# Exploring side-chain swaps in a nanobody against a RelE/ParE family toxin

The target is a type II toxin-antitoxin system RelE/ParE family toxin from Gordonibacter urolithinfaciens.

Target sequence: MPKVIISEEFVEATAEVYSERVFNDLYRLVEMLEALPELGSTELPYAIKKRFGKDCRKIVIAPFDILYRYDKVEDTVYVAALIHQRRVH

Starting nanobody, numbered sequentially along its chain: QVQLQESGGGLVQAGGSLRLSCAASRSLSSNDIMNWYRQPPGMQRELVATITGERFALYADSVKGRFTISRDRARNTVYLQMNSLKPEDTGVYYCNAIVRRTGTSGRDSYWGQGTQVTVSS

Modelled complex:
Amino acid sequence: MPKVIISEEFVEATAEVYSERVFNDLYRLVEMLEALPELGSTELPYAIKKRFGKDCRKIVIAPFDILYRYDKVEDTVYVAALIHQRRVH
Amino acid sequence: QVQLQESGGGLVQAGGSLRLSCAASRSLSSNDIMNWYRQPPGMQRELVATITGERFALYADSVKGRFTISRDRARNTVYLQMNSLKPEDTGVYYCNAIVRRTGTSGRDSYWGQGTQVTVSS
Repeated sequence: MPKVIISEEFVEATAEVYSERVFNDLYRLVEMLEALPELGSTELPYAIKKRFGKDCRKIVIAPFDILYRYDKVEDTVYVAALIHQRRVH
Repeated sequence: QVQLQESGGGLVQAGGSLRLSCAASRSLSSNDIMNWYRQPPGMQRELVATITGERFALYADSVKGRFTISRDRARNTVYLQMNSLKPEDTGVYYCNAIVRRTGTSGRDSYWGQGTQVTVSS
């Protein structure tokens, strides 16, 4: 099973998540990435790929996007960001 | 108002293990931030570990791979499992909670009294 590493940026962003349901969905997402690390979409804007790398993937847990990458050589998932889709809060 | 009570400190030989507990006086939300800090003798207090929810944890580089922070929200308790202890881990360990105020954007910081950890060589 791949190793999952969570960034400081991601953890800090969770402090602004008010919904316990979103937290539960995030727990489930991490478990899914341990099993299916290539689940997320690679259809991302150029600006996101420039910031997070061309191999960045996205999964949606509304109202958030979760950005991550999977390193096949190291068999490691790097969870990079939790981003509110539309609003700054 | 949140009161925090640490326990589990003590004297242990290098290579040993301790488990610290921090009991909160009431339930806290997943987005409240729980921290462990330590103050080595004659030094400034330093962050050891941070957790949000029950799983989203960060660690100081000096303790990665040796320490594990965890949170049991049902028991209102945060733990610090400390393995492979070294003399440089000696210090007073403090539990800290950063709690969002209901109805405002502000947060309040609460501290426990601390628990002594002494690692002998």

Every structure and binding effect described here is a computed prediction, not a measurement.

## Round 1: T52G+L58W

The binder with T52G+L58W is predicted to bind the target far less avidly than the starting design. Both positions lie in CDR2, where T52 hydrogen-bonds to target T14 and L58 rests against target E8 and V11. Glycine removes the hydroxyl, tryptophan adds considerable bulk, and the variant cannot be placed reliably on the target. Either swap could be responsible. The starting sequence remains the working design.

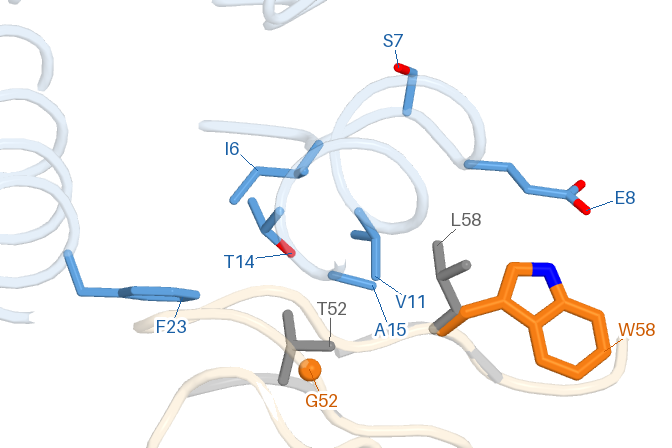
T52G+L58W laid onto the earlier pose near target E8, V11 and T14, with old side chains gray, new ones orange and target residues blue. The close-ups each come from a single predicted structure, whose polar contacts are dashed; the discussion ignores those that don't recur across predictions.

## Round 2: R100K

Here's the deal with the R100K variant: it is expected to bind much worse. In CDR3, R100 forms a salt bridge with target E16 and both hydrogen-bonds to and lies against target Y18. Lysine keeps the positive charge, yet no convincing complex emerges. The site probably needs arginine's flat guanidinium group, which can donate hydrogen bonds in several directions. The working design keeps R100.

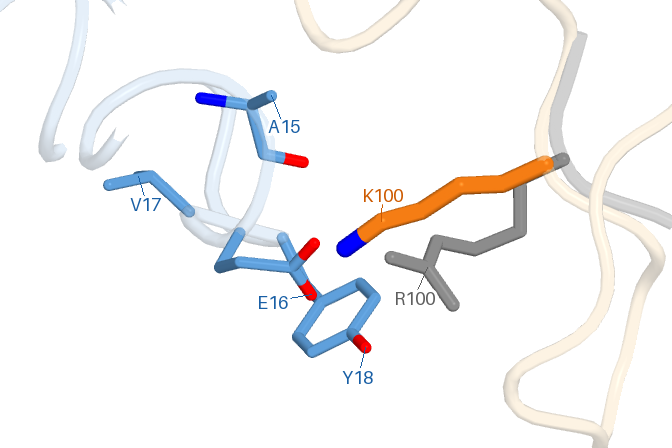
R100K overlaid on the earlier pose, beside target E16 and Y18.

## Round 3: N31P+R55N

If you make N31P+R55N in this binder, predicted binding drops sharply. N31 in CDR1 nestles against target A15, V17 and F23 and hydrogen-bonds to the V17 backbone. R55 in CDR2 leans on target Y27 and pairs with target E31.

Proline lacks asparagine's amide and constrains the loop, while asparagine at 55 gives up reach and charge. The variant has no dependable pose, and the effects of the swaps cannot be separated. Neither is kept.

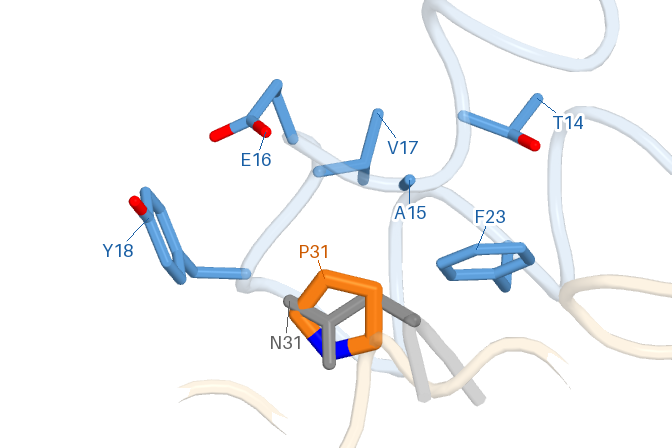
N31P superimposed on the earlier pose, facing target A15, V17 and F23.

## Round 4: L58F

Applied to the working design, L58F is computed to favor binding. The CDR2 leucine touches target E8 and V11, whereas phenylalanine makes steady contact only with E8. A flat ring may cover the nonpolar part of that glutamate more effectively, but the contacts alone do not explain the gain. L58F joins the working design.

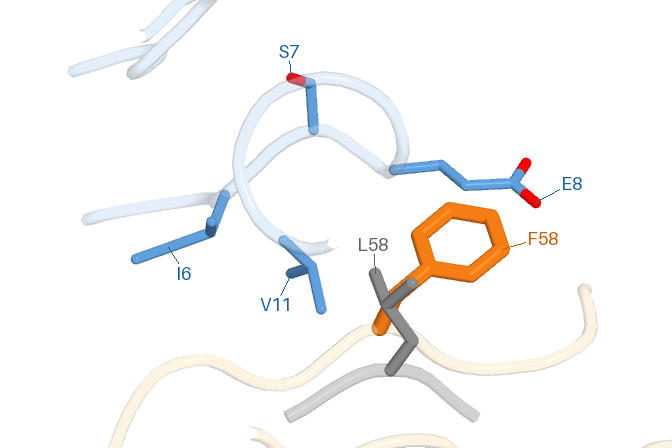
L58F beside target I6, S7, E8 and V11.

## Round 5: R55Y

The binder with R55Y is expected to bind about as avidly as the working design. In the current model, R55 in CDR2 lies along target Y27 and forms its salt bridge with target E34. Tyrosine preserves the Y27 contact but cannot supply the charge.

Nearby, binder T52 gains contact with target F23 and binder F56 with target V30. Binder N31 loses its contact with F23, and binder E54 its backbone hydrogen bond to Y27. These changes may roughly cancel. R55 stays.

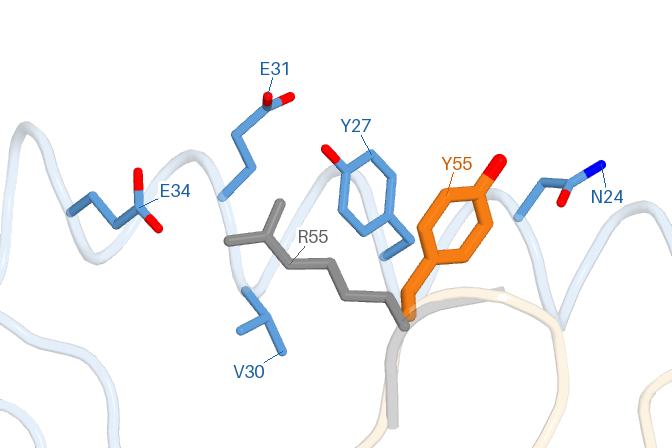
R55Y with target Y27, V30, E31 and E34.

## Round 6: T52G

For the T52G variant, the prediction is much worse binding. This swap removes the CDR2 side chain that hydrogen-bonds to target T14, and no trustworthy pose results. Glycine also frees the backbone, so in this sequence the cost could come from the missing bond, a looser loop or both. The working design is unchanged.

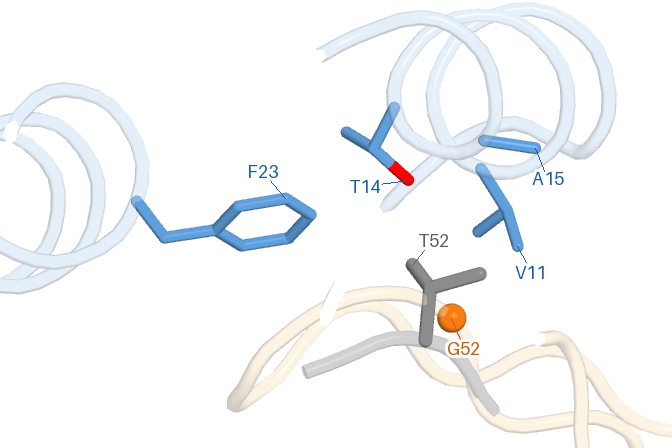
T52G laid onto the earlier pose, near target V11, T14, A15 and F23.

## Round 7: F58W+R100K

Make F58W+R100K, and modelled binding falls steeply. The nanobody adopts a different pose. In CDR2, where F58 touches target E8, tryptophan instead meets target I6, F23 and Y27 and hydrogen-bonds to target E31. In CDR3, K100 finds no lasting partner, giving up arginine's hold on target A15, E16 and Y18.

A residue can therefore collect new contacts while the design as a whole deteriorates. Both swaps are discarded.

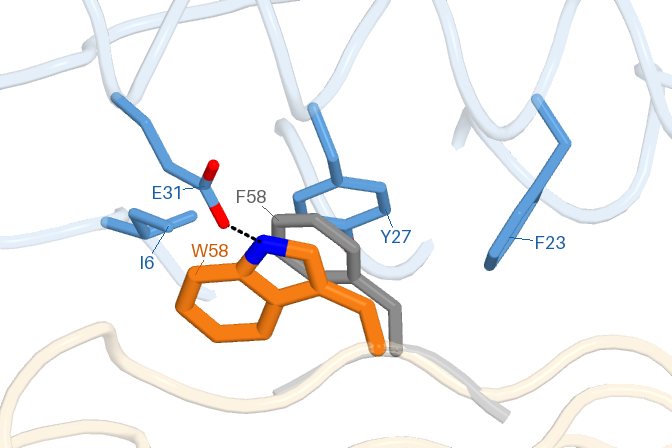
F58W with target I6, F23, Y27 and E31, the old binder laid onto the new pose.

## Round 8: R100K

Applied alone to the working design, R100K strongly disfavors binding in the prediction. Here binder R100 hydrogen-bonds to the backbone of target A15 as well as engaging target E16 and Y18. With lysine, the placement of the binder is again uncertain. Having F58 does not make this swap tolerable, which supports the inference that arginine's shape matters along with its charge. R100 stays.

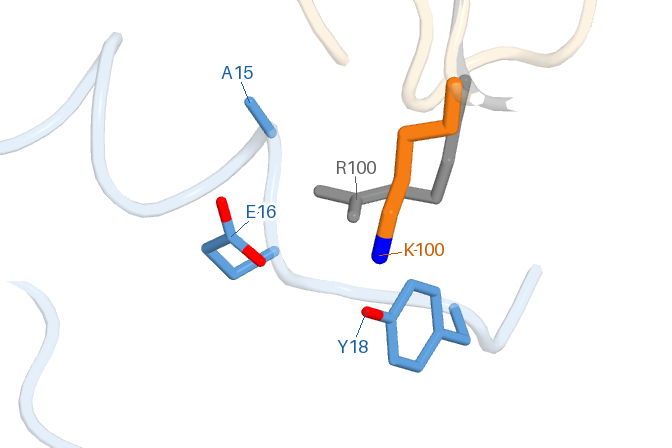
R100K overlaid on the earlier pose, next to target A15, E16 and Y18.

## Round 9: T52G+R100K

The binder with T52G+R100K is predicted to bind far less avidly than the working design. The pair removes the CDR2 hydroxyl that bonds to target T14 and the CDR3 guanidinium serving target A15, E16 and Y18. No reliable complex is found. Each swap is already damaging alone in this background, and the combination is set aside too.

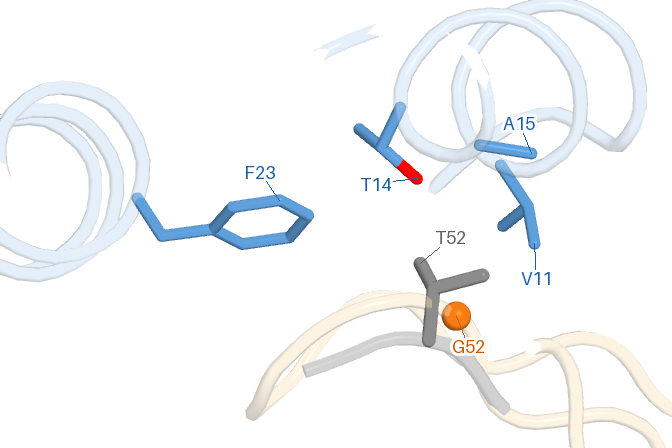
T52G superimposed on the earlier pose, with target V11, T14, A15 and F23.

## Round 10: F56P+F58K

The F56P+F58K variant is expected to bind much worse. In CDR2, F56 sits in a largely hydrophobic patch formed by target F10, T14, F23, L26 and Y27, while F58 covers target E8.

Proline is unlikely to fill that patch and may bend the loop. Lysine could in principle pair with E8, but there is no credible pose to show it. Neither swap can be singled out, and both phenylalanines remain.

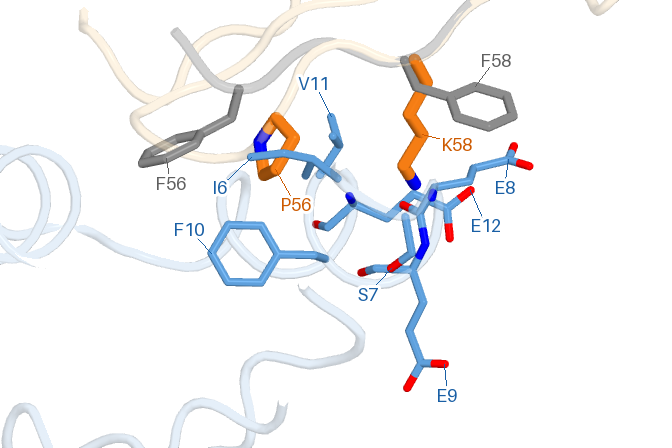
F56P+F58K laid onto the earlier pose, near target I6, E8, F10 and V11.

## Round 11: T50A+I51L

If you make T50A+I51L, predicted binding goes up. These CDR2 residues have little direct contact with the target: position 50 only grazes target V11 before and after, and position 51 goes from no stable contact to brushing the same valine. Elsewhere, binder E54 settles against target Y27, while binder S30 loses its backbone hydrogen bond to target E20.

The benefit may be indirect, with a smaller residue at 50 and different branching at 51 adjusting how CDR2 sits. Both swaps enter the working design, their separate contributions unknown.

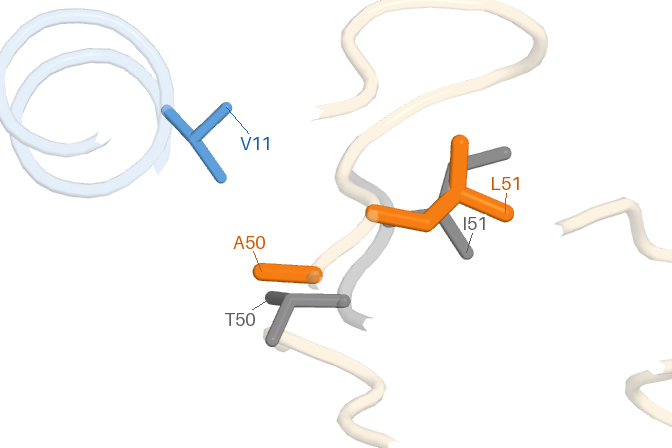
T50A+I51L beside target V11.

## Round 12: N31R+F58I

Applied to the working design, N31R+F58I is computed to disfavor binding heavily. N31 in CDR1 fits against target A15, V17 and F23 and bonds to the V17 backbone, while F58 in CDR2 now contacts target S7 and E8. Arginine may be too long for the first site, and isoleucine offers no flat ring at the second. Without a dependable pose, both explanations remain tentative. Neither swap is adopted.

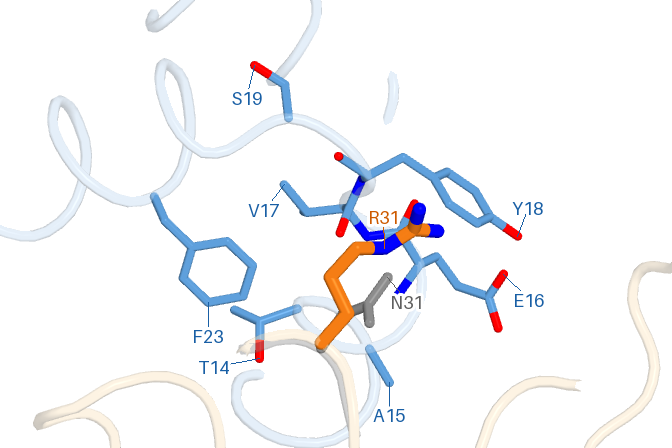
N31R overlaid on the earlier pose, among target A15, V17, Y18 and F23.

## Round 13: N31I+F58T

With N31I+F58T, the binder is expected to hold the target far less avidly than the working design does. Isoleucine is near asparagine in size, but its side chain cannot hydrogen-bond to the backbone of target V17. Threonine offers target S7 and E8 much less surface than phenylalanine.

No clear binding mode emerges, and the pair is dropped. Binder N31 looks important, although its replacements have always come with another swap.

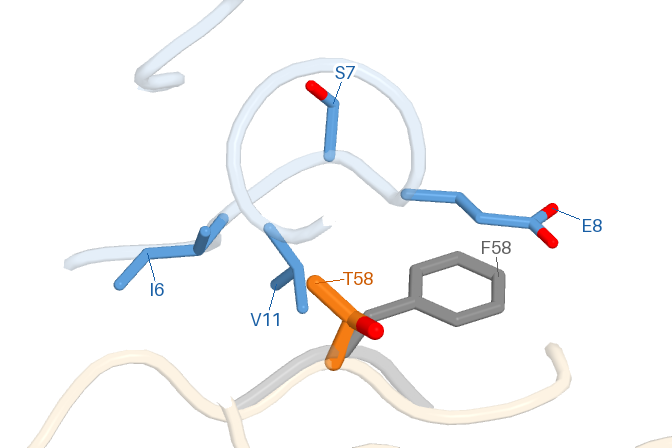
F58T superimposed on the earlier pose, by target I6, S7, E8 and V11.

## Round 14: T52G+I98K

Here's the deal with the T52G+I98K variant: it is predicted to bind better. In CDR2, T52 rests on target V11 and hydrogen-bonds to target T14, whereas glycine only skims them. In CDR3, I98 has no persistent target contact, and lysine just reaches target E12. Meanwhile, binder I33 gains contact with V11, and binder R107 gains a salt bridge with E12 and packing against target A15.

Glycine may let neighboring residues settle closer, and lysine adds positive charge near an acidic helix. The contrast with round 6 suggests that T52G depends on context, here I98K, the earlier T50A+I51L or both. Neither new swap can take the credit alone, and both are carried forward.

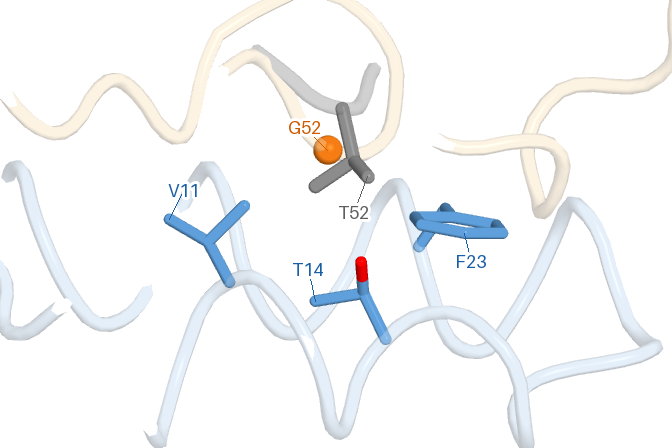
T52G with target V11, T14 and F23.

## Round 15: I33V

If you make I33V, computed binding stays about where it is. In CDR1, isoleucine presses against target V11 and A15. Valine, one carbon smaller, only lightly touches target V11, E12, T14 and A15. The looser fit costs nothing evident, suggesting that either branched hydrophobic residue suffices. The working design keeps I33.

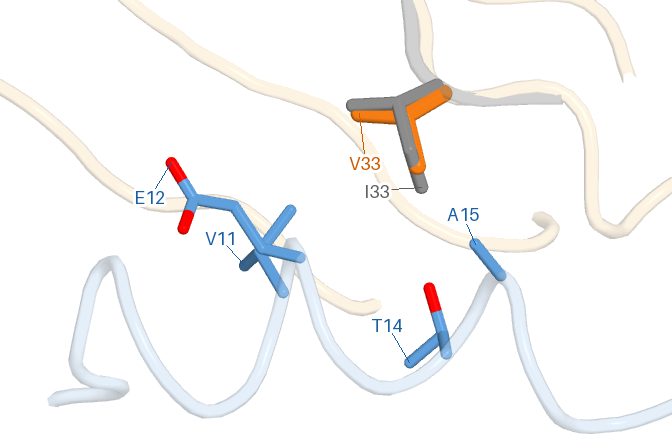
I33V facing target V11, E12, T14 and A15.

## Round 16: R55K

Applied to the working design, R55K is roughly binding-neutral in the prediction. Lysine reproduces this CDR2 arginine's contact with target Y27 and its salt bridge with target E31. Unlike position 100, this site accepts either basic residue. Since tyrosine is also tolerated in round 5, covering Y27 may matter more than charge. R55 is retained.

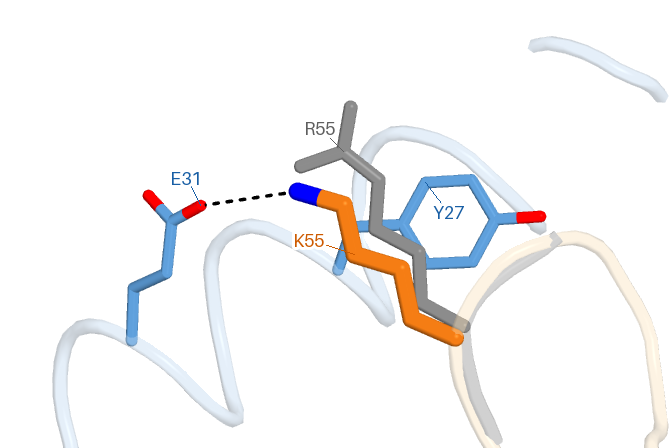
R55K beside target Y27 and E31.

## Round 17: N35K

The binder with N35K is predicted to bind about as avidly as the working design. N35 in CDR1 makes only glancing contact with target E12, and the longer lysine forms a salt bridge with it. The cost of stripping water from the charges may offset their attraction, and binder R107 already pairs with that glutamate. The swap is not kept.

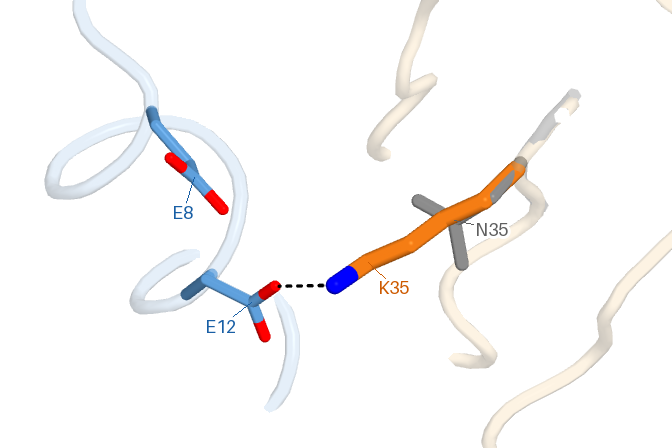
N35K near target E8 and E12.

## Round 18: I33V+L51M

For the I33V+L51M variant, expected binding is about the same. Valine in CDR1 again trades firm contact with target V11 and A15 for light touches along that helix. Methionine in CDR2, like leucine, merely brushes V11, and binder E54 loses its packing against target Y27. Both positions seem to tolerate modest hydrophobic changes, and the working design stands.

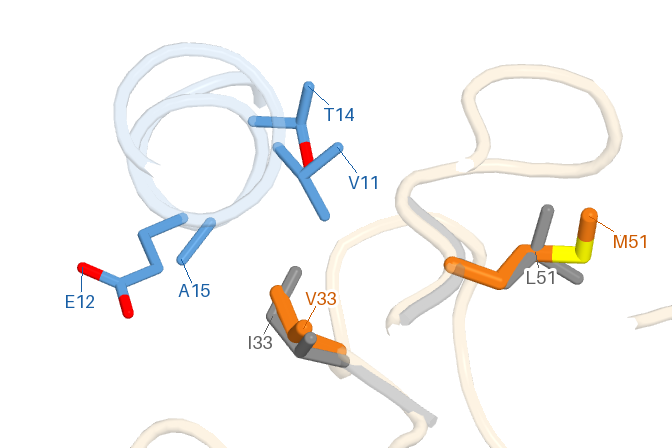
I33V+L51M with target V11, E12, T14 and A15.

## The final design

The best design overall comes from round 14. It carries T50A+I51L+T52G+L58F+I98K and is predicted to bind far better than the starting nanobody, with a confidently modelled interface.

Final sequence: QVQLQESGGGLVQAGGSLRLSCAASRSLSSNDIMNWYRQPPGMQRELVAALGGERFAFYADSVKGRFTISRDRARNTVYLQMNSLKPEDTGVYYCNAKVRRTGTSGRDSYWGQGTQVTVSS

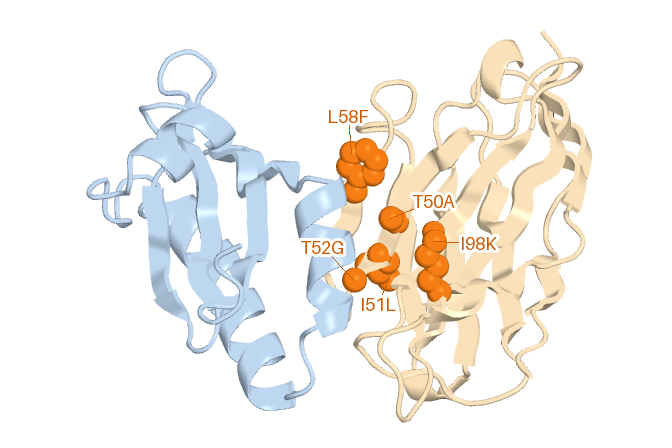
The whole final complex, with the target pale blue, the binder pale orange and the side chains that differ from the start as orange spheres.

## What this target wants from a binder

The predictions favor aromatic residues in CDR2. Binder F56 fills the patch of target I6, F10, F23, L26 and Y27, and phenylalanine outperforms leucine at 58, beside target S7 and E8. Position 55 accepts arginine, lysine or tyrosine, each able to lie against Y27. A50 with L51 is favored as a pair, as is G52 with K98 once that first pair is present.

Around this core, the models place basic residues opposite the target's glutamates: binder R100 with E16, R107 with E12 and framework R73 with E20. Position 100, which also hydrogen-bonds to target Y18, appears to need arginine. In CDR1, the favored design keeps small polar residues, with S30 bonding to target E20 and N31 to the backbone of target A15 and V17. Isoleucine or valine serves at 33.

The predictions argue against lysine at 100 and against G52 without its accompanying swaps. Replacing N31 or F56, or putting tryptophan, lysine, isoleucine or threonine at 58, also looks risky, though that evidence comes only from paired swaps. An extra salt bridge to target E12 brings no clear predicted gain, so preserving the aromatic packing and the hydrogen bonds of binder N31 and R100 appears the better priority.